# Minibinder substitutions against a Shewanella methyltransferase

The target is a class I SAM-dependent methyltransferase from Shewanella.

Target sequence: MRNYCLGTTIQRKFWRRSLGHWLNQQGWQRGVELGVKSGRSTAAMLSVNPGLQLTGIDLWQNQPGNSAYANNAENERKARRICRRYSGLTLVKGDALQLAGHFANASQDFVFYDLYDYRCSNTEFVTQILRLWYPKIAPGGAIVGRDFDNQDCLRAFADLGLPRPVACIIRGRAHPRLKAVFKPKR

Starting binder: MTVEEAFKEAEKLEDRTDKADNEFDKASQKYPEGDPLSKETDDLIISIFHRKQDVDWDKPEEYLDKVVKKLDSDVKELESMVKELES

This is the structural model for those sequences.
């Protein structure tokens, strides 16, 4: 087995604590996670950033024909169990499309987009989410995702006139999966 | 062990951790939220997942041997704690 192929697989699987370290490098204190599931990335971000104020949003709703989302009651229980230990965490059950209006524009240092699924996402859905949530980001903040190299996401950023996502740089090295779009400081 | 061997072992240990987590989720429901063994078990689950995320896969085989050995020990401890909660 070739080390390059395995090394790429390893790097793409191990992004959660890297996301936490990237957030730490920015010095950000407030953000939103869109897509929580069982809370693994939520816990990773908060464990690296104990002062972070994070709102996690998820429907926790089963999706017929998609086994990754067949056990959402169990996922919600796990997320609430794992993340009860973090005082800066608020978990909100609901639709990210409906909940965006609860947040003031420019109120968040970052948004972590984790709603993409190739089986059910399309450019229109990604565009709708980005249209609603990009304005919530403060000048100098960012929207970050682990699936932004997907064509639906690239198309959505282009359709909205937003910059193409760039690799998250962690200690001088480009992360192979984590990409972000920064909002200009002004 | 080689990086390939270590990764395969870590994946097997992750599968065992996921199974134990599911069993813990069920077993813990009969205990109050502040139960000390439940809290310790939850802490260990999180620690195991974070340790796997923090593995430096570019390090020598001696490091990988130690990391896998520690993960294996932690998973066995986790499985024991879950069985205690189930009893």
């Amino acid at each position: 087995m070739r080390n390059y192929c395995l090394g790429t697989t390893i790097q793409r699987k191990f992004w959660r604590r890297s996301l936490g370290h990237w957030l730490n490098q920015q010095g950000w204190q407030r953000g939103v996670e869109l897509g929580v599931k069982s809370g693994r990335s939520t816990a990773a971000m908060l464990s690296v950033n104990p002062g972070l104020q994070l709102t996690g949003i998820d429907l926790w709703q089963n999706q017929p024909g998609n086994s990754a989302y067949a056990n959402n009651a169990e996922n919600e229980r796990k997320a609430r169990r794992i993340c009860r230990r973090y005082s800066g965490l608020t978990l909100v059950k609901g639709d990210a499309l409906q909940l965006a209006g609860h947040f003031a524009n420019a109120s968040q240092d970052f948004v972590f987009y984790d709603l993409y699924d190739y089986r059910c996402s399309n450019t229109e859905f990604v565009t709708q989410i980005l249209r609603l949530w990009y304005p919530k980001i403060a000048p100098g903040g960012a929207i970050v995702g682990r699936d932004f190299d997907n064509q639906d996401c690239l198309r959505a950023f282009a359709d909205l006139g937003l910059p193409r996502p760039v690799a998250c740089i962690i200690r001088g090295r480009a992360h192979p999966r984590l990409k972000a779009v920064f909002k200009p400081k002004r | 062990m080689t990086v390939e061997e270590a990764f395969k072992e870590a994946e097997k240990l992750e599968d065992r951790t996921d199974k134990a987590d599911n069993e813990f989720d069920k077993a813990s429901q009969k205990y109050p939220e502040g139960d000390p063994l439940s809290k310790e078990t939850d802490d260990l689950i999180i620690s195991i997942f974070h340790r796997k995320q923090d593995v430096d896969w570019d390090k020598p085989e001696e490091y990988l041997d130690k990391v896998v050995k520690k993960l294996d020990s932690d998973v066995k401890e986790l499985e024991s704690m879950v069985k205690e909660l189930e009893s």

The structures and binding effects described here, however plausible, are computed rather than measured.

## 1. Phe49→Glu and His50→Leu

In the binder's second helix, Phe49 rests against target Arg40 and His50 against target Arg17. With glutamate and leucine in their places, predicted affinity decreases, so the starting design remains the incumbent.

Glu49 only grazes Arg40, and Leu50 lies against target Ser47. The binder shifts, and its Gln53 loses contact with target Phe14 and the Arg16 backbone. That disturbance may explain the loss, though either substitution could be responsible.

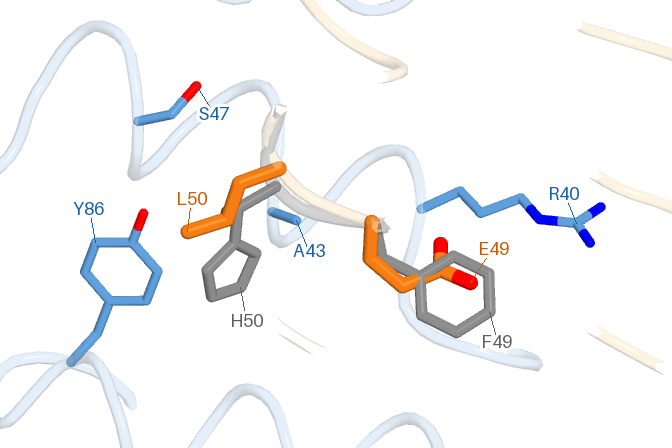
Phe49→Glu and His50→Leu near target Arg40, Ser47 and Tyr86, with the old binder overlaid on the new pose, old side chains gray, new ones orange and target residues blue. Here and below, any dashes link polar atoms that lie close in one sampled model; only those that persist from model to model count as bonds in the text.

## 2. Phe7→Val and Gln53→Glu

Binder Phe7, in the first helix, covers target Ile10, Lys13 and Phe14. Gln53, in the second, touches target Phe14 and Arg17 and hydrogen-bonds to the Arg16 backbone. Changing them to valine and glutamate is predicted to be harmful, and neither is kept.

Glu53 retains backbone bonding and adds a salt bridge to Arg16, but Val7 reaches only Ile10. Lost aromatic packing plausibly outweighs the new charge pair, although the two effects are not separated.

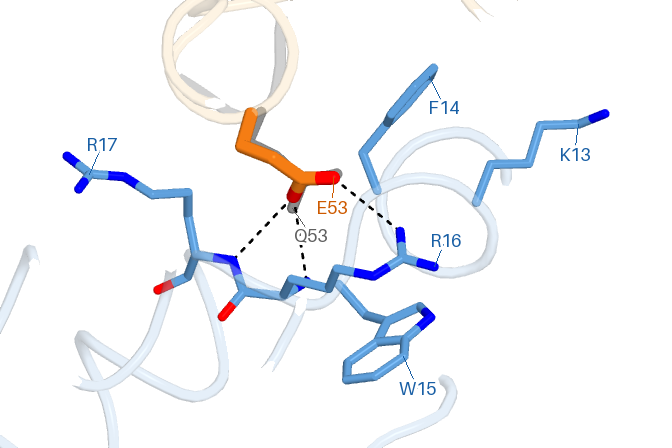
Gln53→Glu beside target Phe14, Arg16 and Arg17.

## 3. His50→Asn

Asparagine replaces binder His50, whose ring lies against target Arg17. By the model, this mutant is less likely to bind, and it is dropped.

Asn50 still touches Arg17 and gains a hydrogen bond to target Ser47, so the contacts offer no clear explanation. Histidine may simply fill the space better.

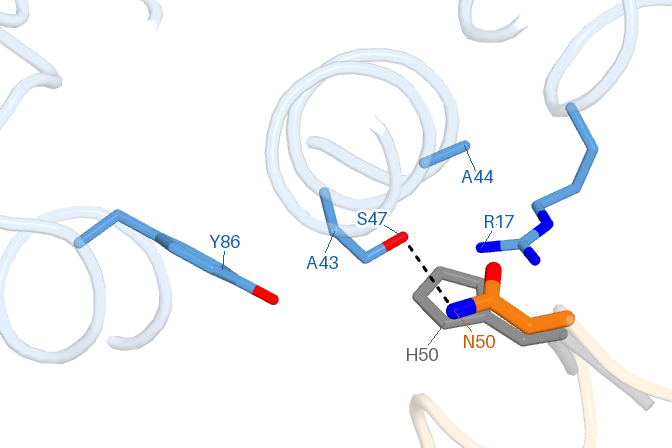
His50→Asn among target Arg17, Ala43, Ala44 and Ser47.

## 4. Phe7→Ile and Glu11→Trp

In the binder's first helix, isoleucine replaces the ring spanning target Ile10, Lys13 and Phe14, while tryptophan replaces a glutamate paired with Lys13. The combination is computed to be unfavorable, and the incumbent stands.

Ile7 touches only Ile10, and Trp11 takes up contact with all three target residues. The relocated ring apparently cannot make up for losing Phe7, the salt bridge, or both.

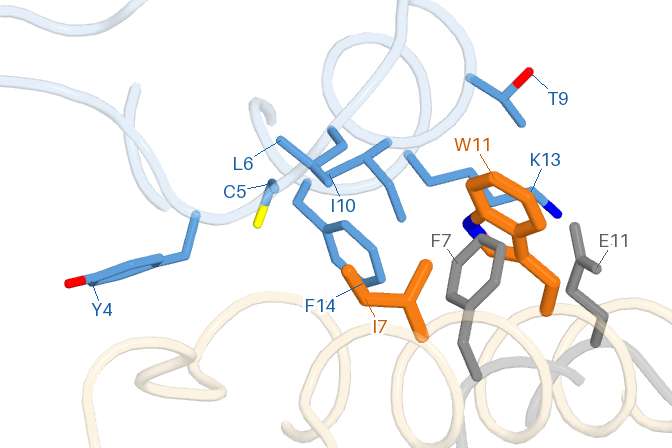
Phe7→Ile and Glu11→Trp facing target Ile10, Lys13 and Phe14.

## 5. Asn22→Thr and Phe24→Asp

Farther along the binder's first helix, Asn22 hydrogen-bonds to target Lys78 and Phe24 leans on target Arg81. Predicted affinity increases when they become threonine and aspartate, and this mutant becomes the incumbent.

Thr22 touches and hydrogen-bonds to target Glu74. Asp24 forms a salt bridge with Arg81, while binder Asp21 loses its own. A carboxylate probably suits this basic surface better than a phenyl ring, but the gain can be credited only to the pair.

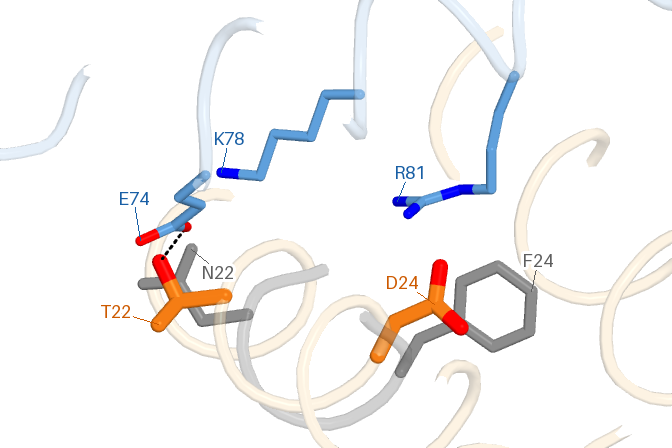
Asn22→Thr and Phe24→Asp with target Glu74, Lys78 and Arg81.

## 6. Val3→Lys and Ile46→Phe

Val3, near the binder's N-terminus, lightly brushes target Leu6 and Ile10, while Ile46 in its second helix meets target Arg85. Introducing lysine and phenylalanine together is predicted to be strongly deleterious, and the mutant is discarded.

The model cannot place this binder reliably, leaving no contacts to explain the result or to implicate either substitution.

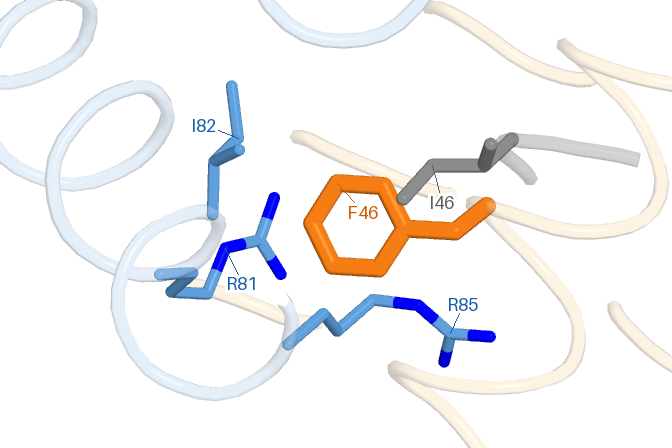
Ile46→Phe with target Arg81, Ile82 and Arg85.

## 7. Lys52→Ile

Lys52, in the binder's second helix, lies against target Phe14. With isoleucine there, predicted affinity increases sharply, making this mutant the incumbent.

Ile52 contacts the same ring. Binder Ala10 now joins it there, and binder Phe7 extends to target Thr9. Binder Glu14 takes over Asp21's salt bridge to target Arg40. A branched hydrocarbon likely encloses target Phe14 better than lysine does, without the cost of partly burying a charge.

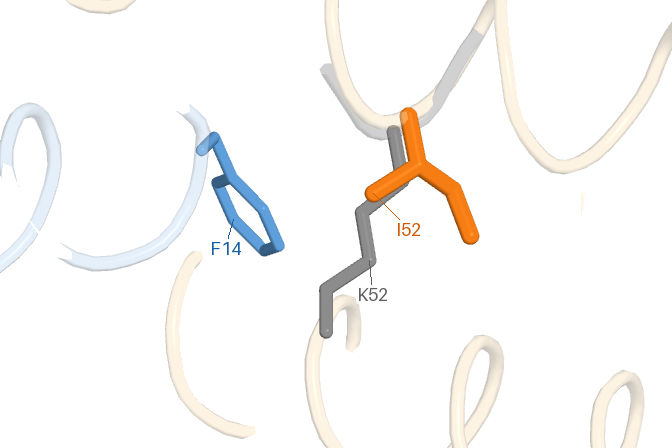
Lys52→Ile next to target Phe14.

## 8. Asp25→Tyr

Asp25, in the binder's first helix, forms salt bridges with target Arg77 and Arg81, touches Lys78 and sits close to the like-charged Glu74. Tyrosine here is predicted to be harmful and is not adopted.

Tyr25 contacts only Arg77. The salt bridges appear to be worth more than any relief from repulsion by Glu74.

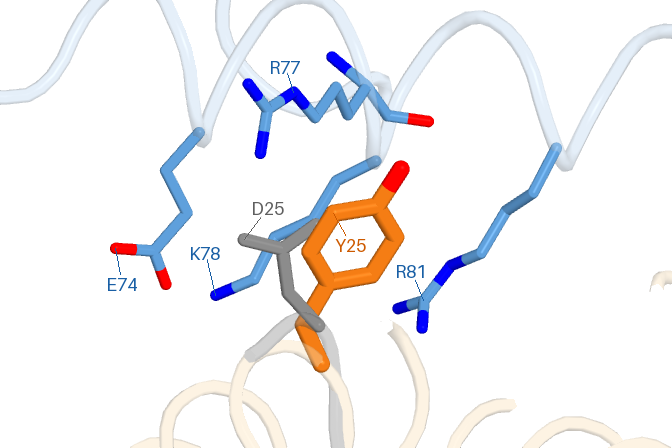
Asp25→Tyr among target Glu74, Arg77, Lys78 and Arg81.

## 9. Val3→Lys

Binder Val3, which touches target Leu6 in the incumbent, now becomes lysine on its own. The substitution is predicted to be neutral, and valine stays.

Lys3 reaches target Leu6 and Ile10, presumably through its hydrocarbon stem. Lysine alone thus seems an unlikely cause of mutant 6's large loss, although that mutant lacked Ile52.

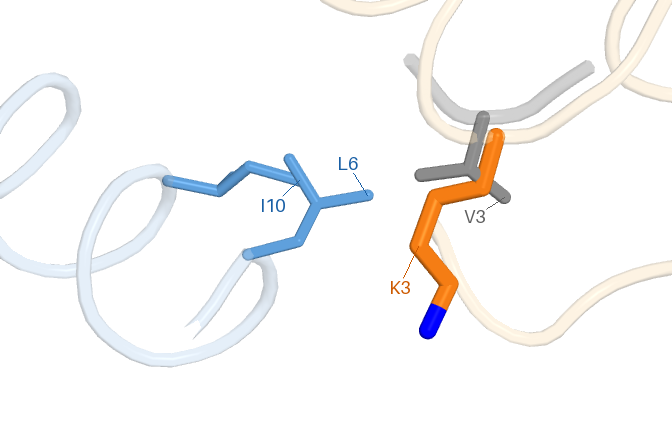
Val3→Lys beside target Leu6 and Ile10.

## 10. Gln53→Asp

In the incumbent, binder Gln53 nestles against target Phe14, Arg16 and Arg17 and hydrogen-bonds to the backbone from Trp15 to Arg17. Aspartate leaves predicted affinity essentially unchanged and is not carried forward.

Asp53 keeps contact with Phe14 and Arg17, including a bond to the Arg17 backbone. A shorter polar side chain that preserves part of the network seems sufficient.

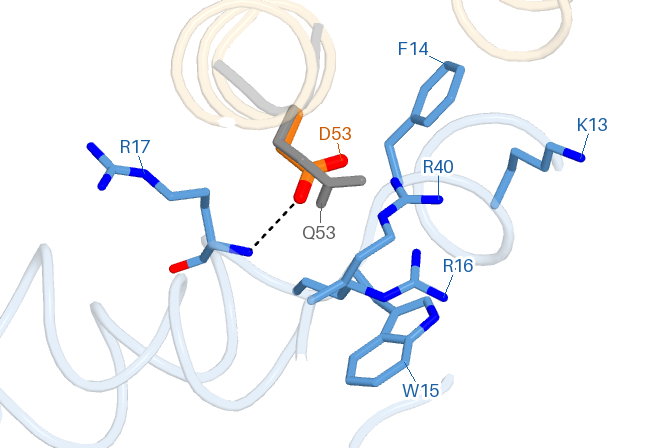
Gln53→Asp alongside target Phe14, Trp15, Arg16 and Arg17.

## 11. Asp43→Asn and Ile46→Phe

In the binder's second helix, Asp43 pairs with target Arg85, and Ile46 sits against target Ile82 and Arg85. Asparagine and phenylalanine together are predicted to be harmless but bring no gain, so the incumbent holds.

Asn43 hydrogen-bonds to Arg85, and Phe46 adds contacts with target Ala43 and Arg81. Broader packing may offset the salt bridges lost at binder positions 18, 25 and 43. Despite mutant 6, phenylalanine can fit in this setting.

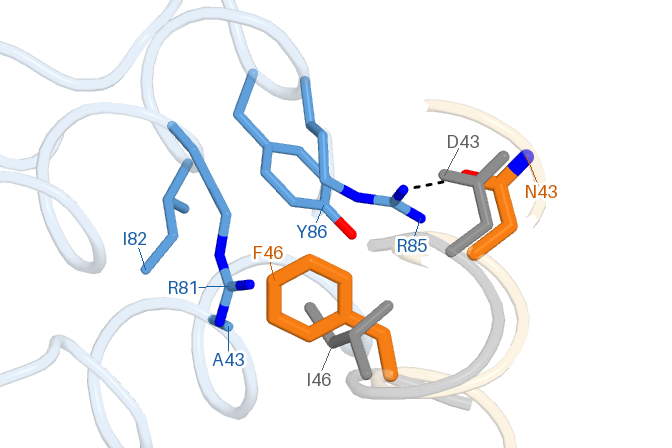
Asp43→Asn and Ile46→Phe near target Ala43, Arg81, Ile82 and Arg85.

## 12. Ile46→Leu and Phe49→Asp

Leucine replaces binder Ile46, which meets target Ile82 and Arg85, and aspartate replaces binder Phe49, which meets target Arg40. The model finds this mutant about as likely to bind as the incumbent, which is retained.

Leu46 additionally reaches target Ala43. Binder Asp49 and Asp21 form salt bridges with Arg40 as binder Glu14 loses its own, suggesting an exchange of partners with little net benefit.

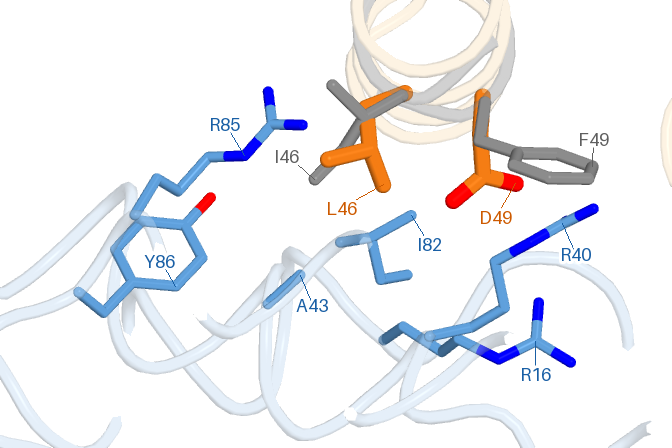
Ile46→Leu and Phe49→Asp with target Arg40, Ala43, Ile82 and Arg85.

## 13. Phe49→Tyr

This substitution adds a hydroxyl to the binder ring resting on target Arg40. It is computed to be neutral, and phenylalanine remains.

Tyr49 makes the same contact, and its hydroxyl apparently finds no useful partner.

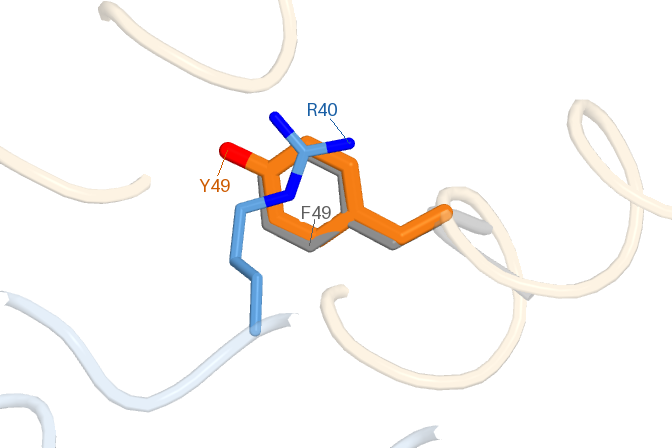
Phe49→Tyr beside target Arg40.

## 14. Gln53→Leu

Leucine replaces binder Gln53, whose amide bonds to the target backbone from Trp15 to Arg17. Predicted affinity decreases, and glutamine is kept.

Leu53 still lies against target Phe14, Arg16 and Arg17, but the hydrogen bonds disappear. Since aspartate is tolerated, the likely cost is covering polar backbone groups without offering them a partner.

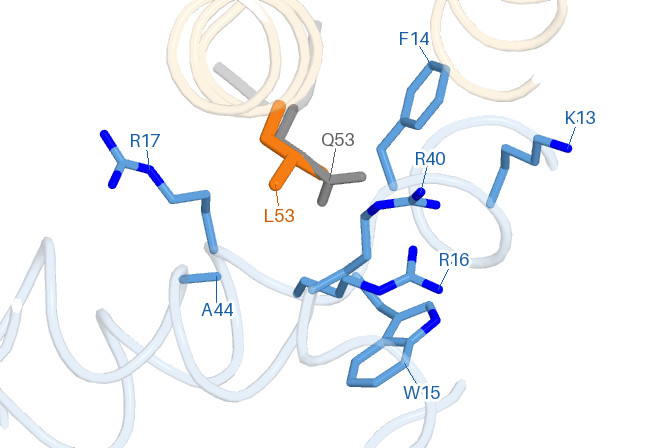
Gln53→Leu facing target Phe14, Trp15, Arg16 and Arg17.

## 15. Lys26→Val

Lys26, in the binder's first helix, has no persistent contact with the target. Valine is predicted to be neither helpful nor harmful and is not taken up.

Val26 likewise fails to engage the target, which probably explains the indifference.

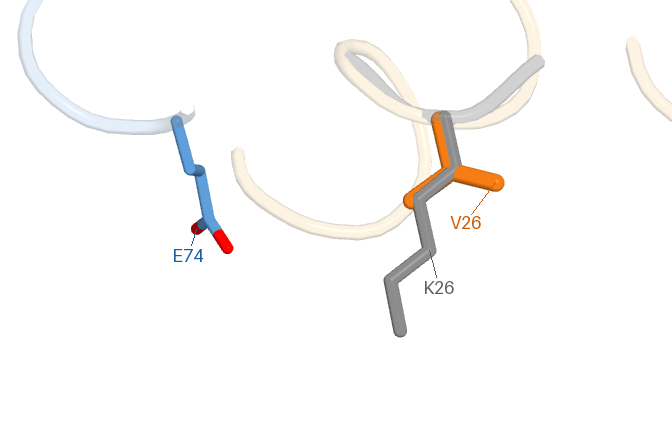
Lys26→Val with target Glu74.

## 16. Phe49→Leu

Binder Phe49 trades its ring against target Arg40 for an aliphatic side chain. Predicted affinity holds steady, and the incumbent is unchanged.

Leu49 maintains the contact, while binder Asp21 replaces Glu14 as a salt-bridge partner of Arg40. Aromaticity seems unnecessary here.

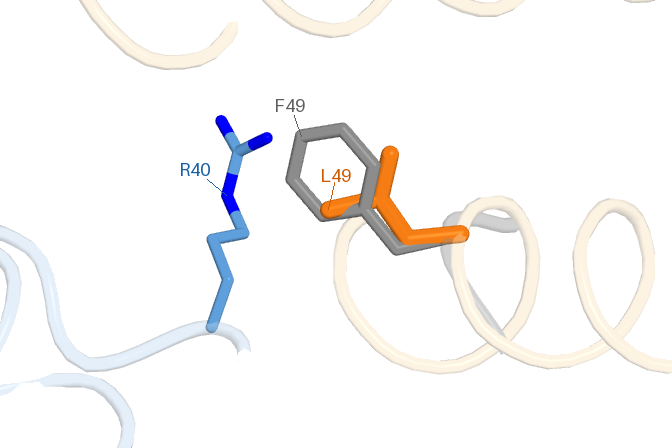
Phe49→Leu next to target Arg40.

## The resulting design and what the target wants

The best design carries Asn22→Thr, Phe24→Asp and Lys52→Ile. Its interface is confidently modelled, and its predicted affinity is far above that of the starting binder.

Final binder: MTVEEAFKEAEKLEDRTDKADTEDDKASQKYPEGDPLSKETDDLIISIFHRIQDVDWDKPEEYLDKVVKKLDSDVKELESMVKELES

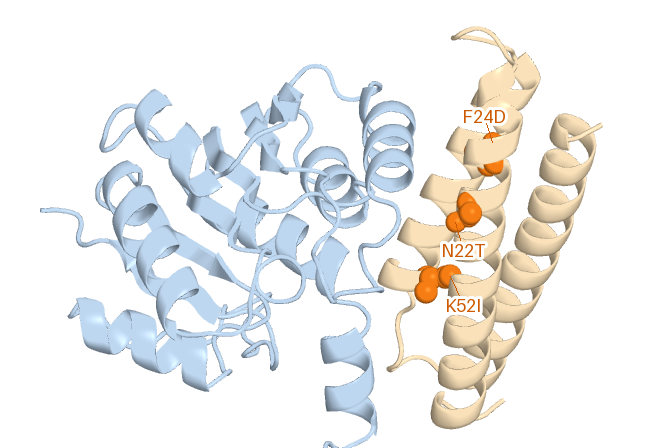
The final complex, with the target pale blue, the binder pale orange and side chains that differ from the start as orange spheres.

The predictions favor a hydrophobic enclosure around target Ile10 and Phe14, built from binder Phe7, Ala10, Ile52 and Trp57. Isoleucine at 52 gives the clearest gain. Phe7 is best preserved, since both mutants that shrink it lose predicted affinity, though each carries a second substitution.

The target's basic surface calls for acids: binder Asp21, Asp24, Asp25 and Asp42 around target Arg77 and Arg81, and binder Glu14 and Asp18 at target Arg40. Binder Thr22 adds hydrogen bonds to target Glu74 and Lys78. Near the target's Trp15–Arg17 stretch, the model prefers histidine at binder position 50 and a polar side chain at 53 that can bond to backbone.

Binder positions 3, 26 and 49 are more permissive, while position 46 accepts a ring in one setting only. The predictions argue against tyrosine at 25, asparagine at 50, leucine at 53, and combining Lys3 with Phe46.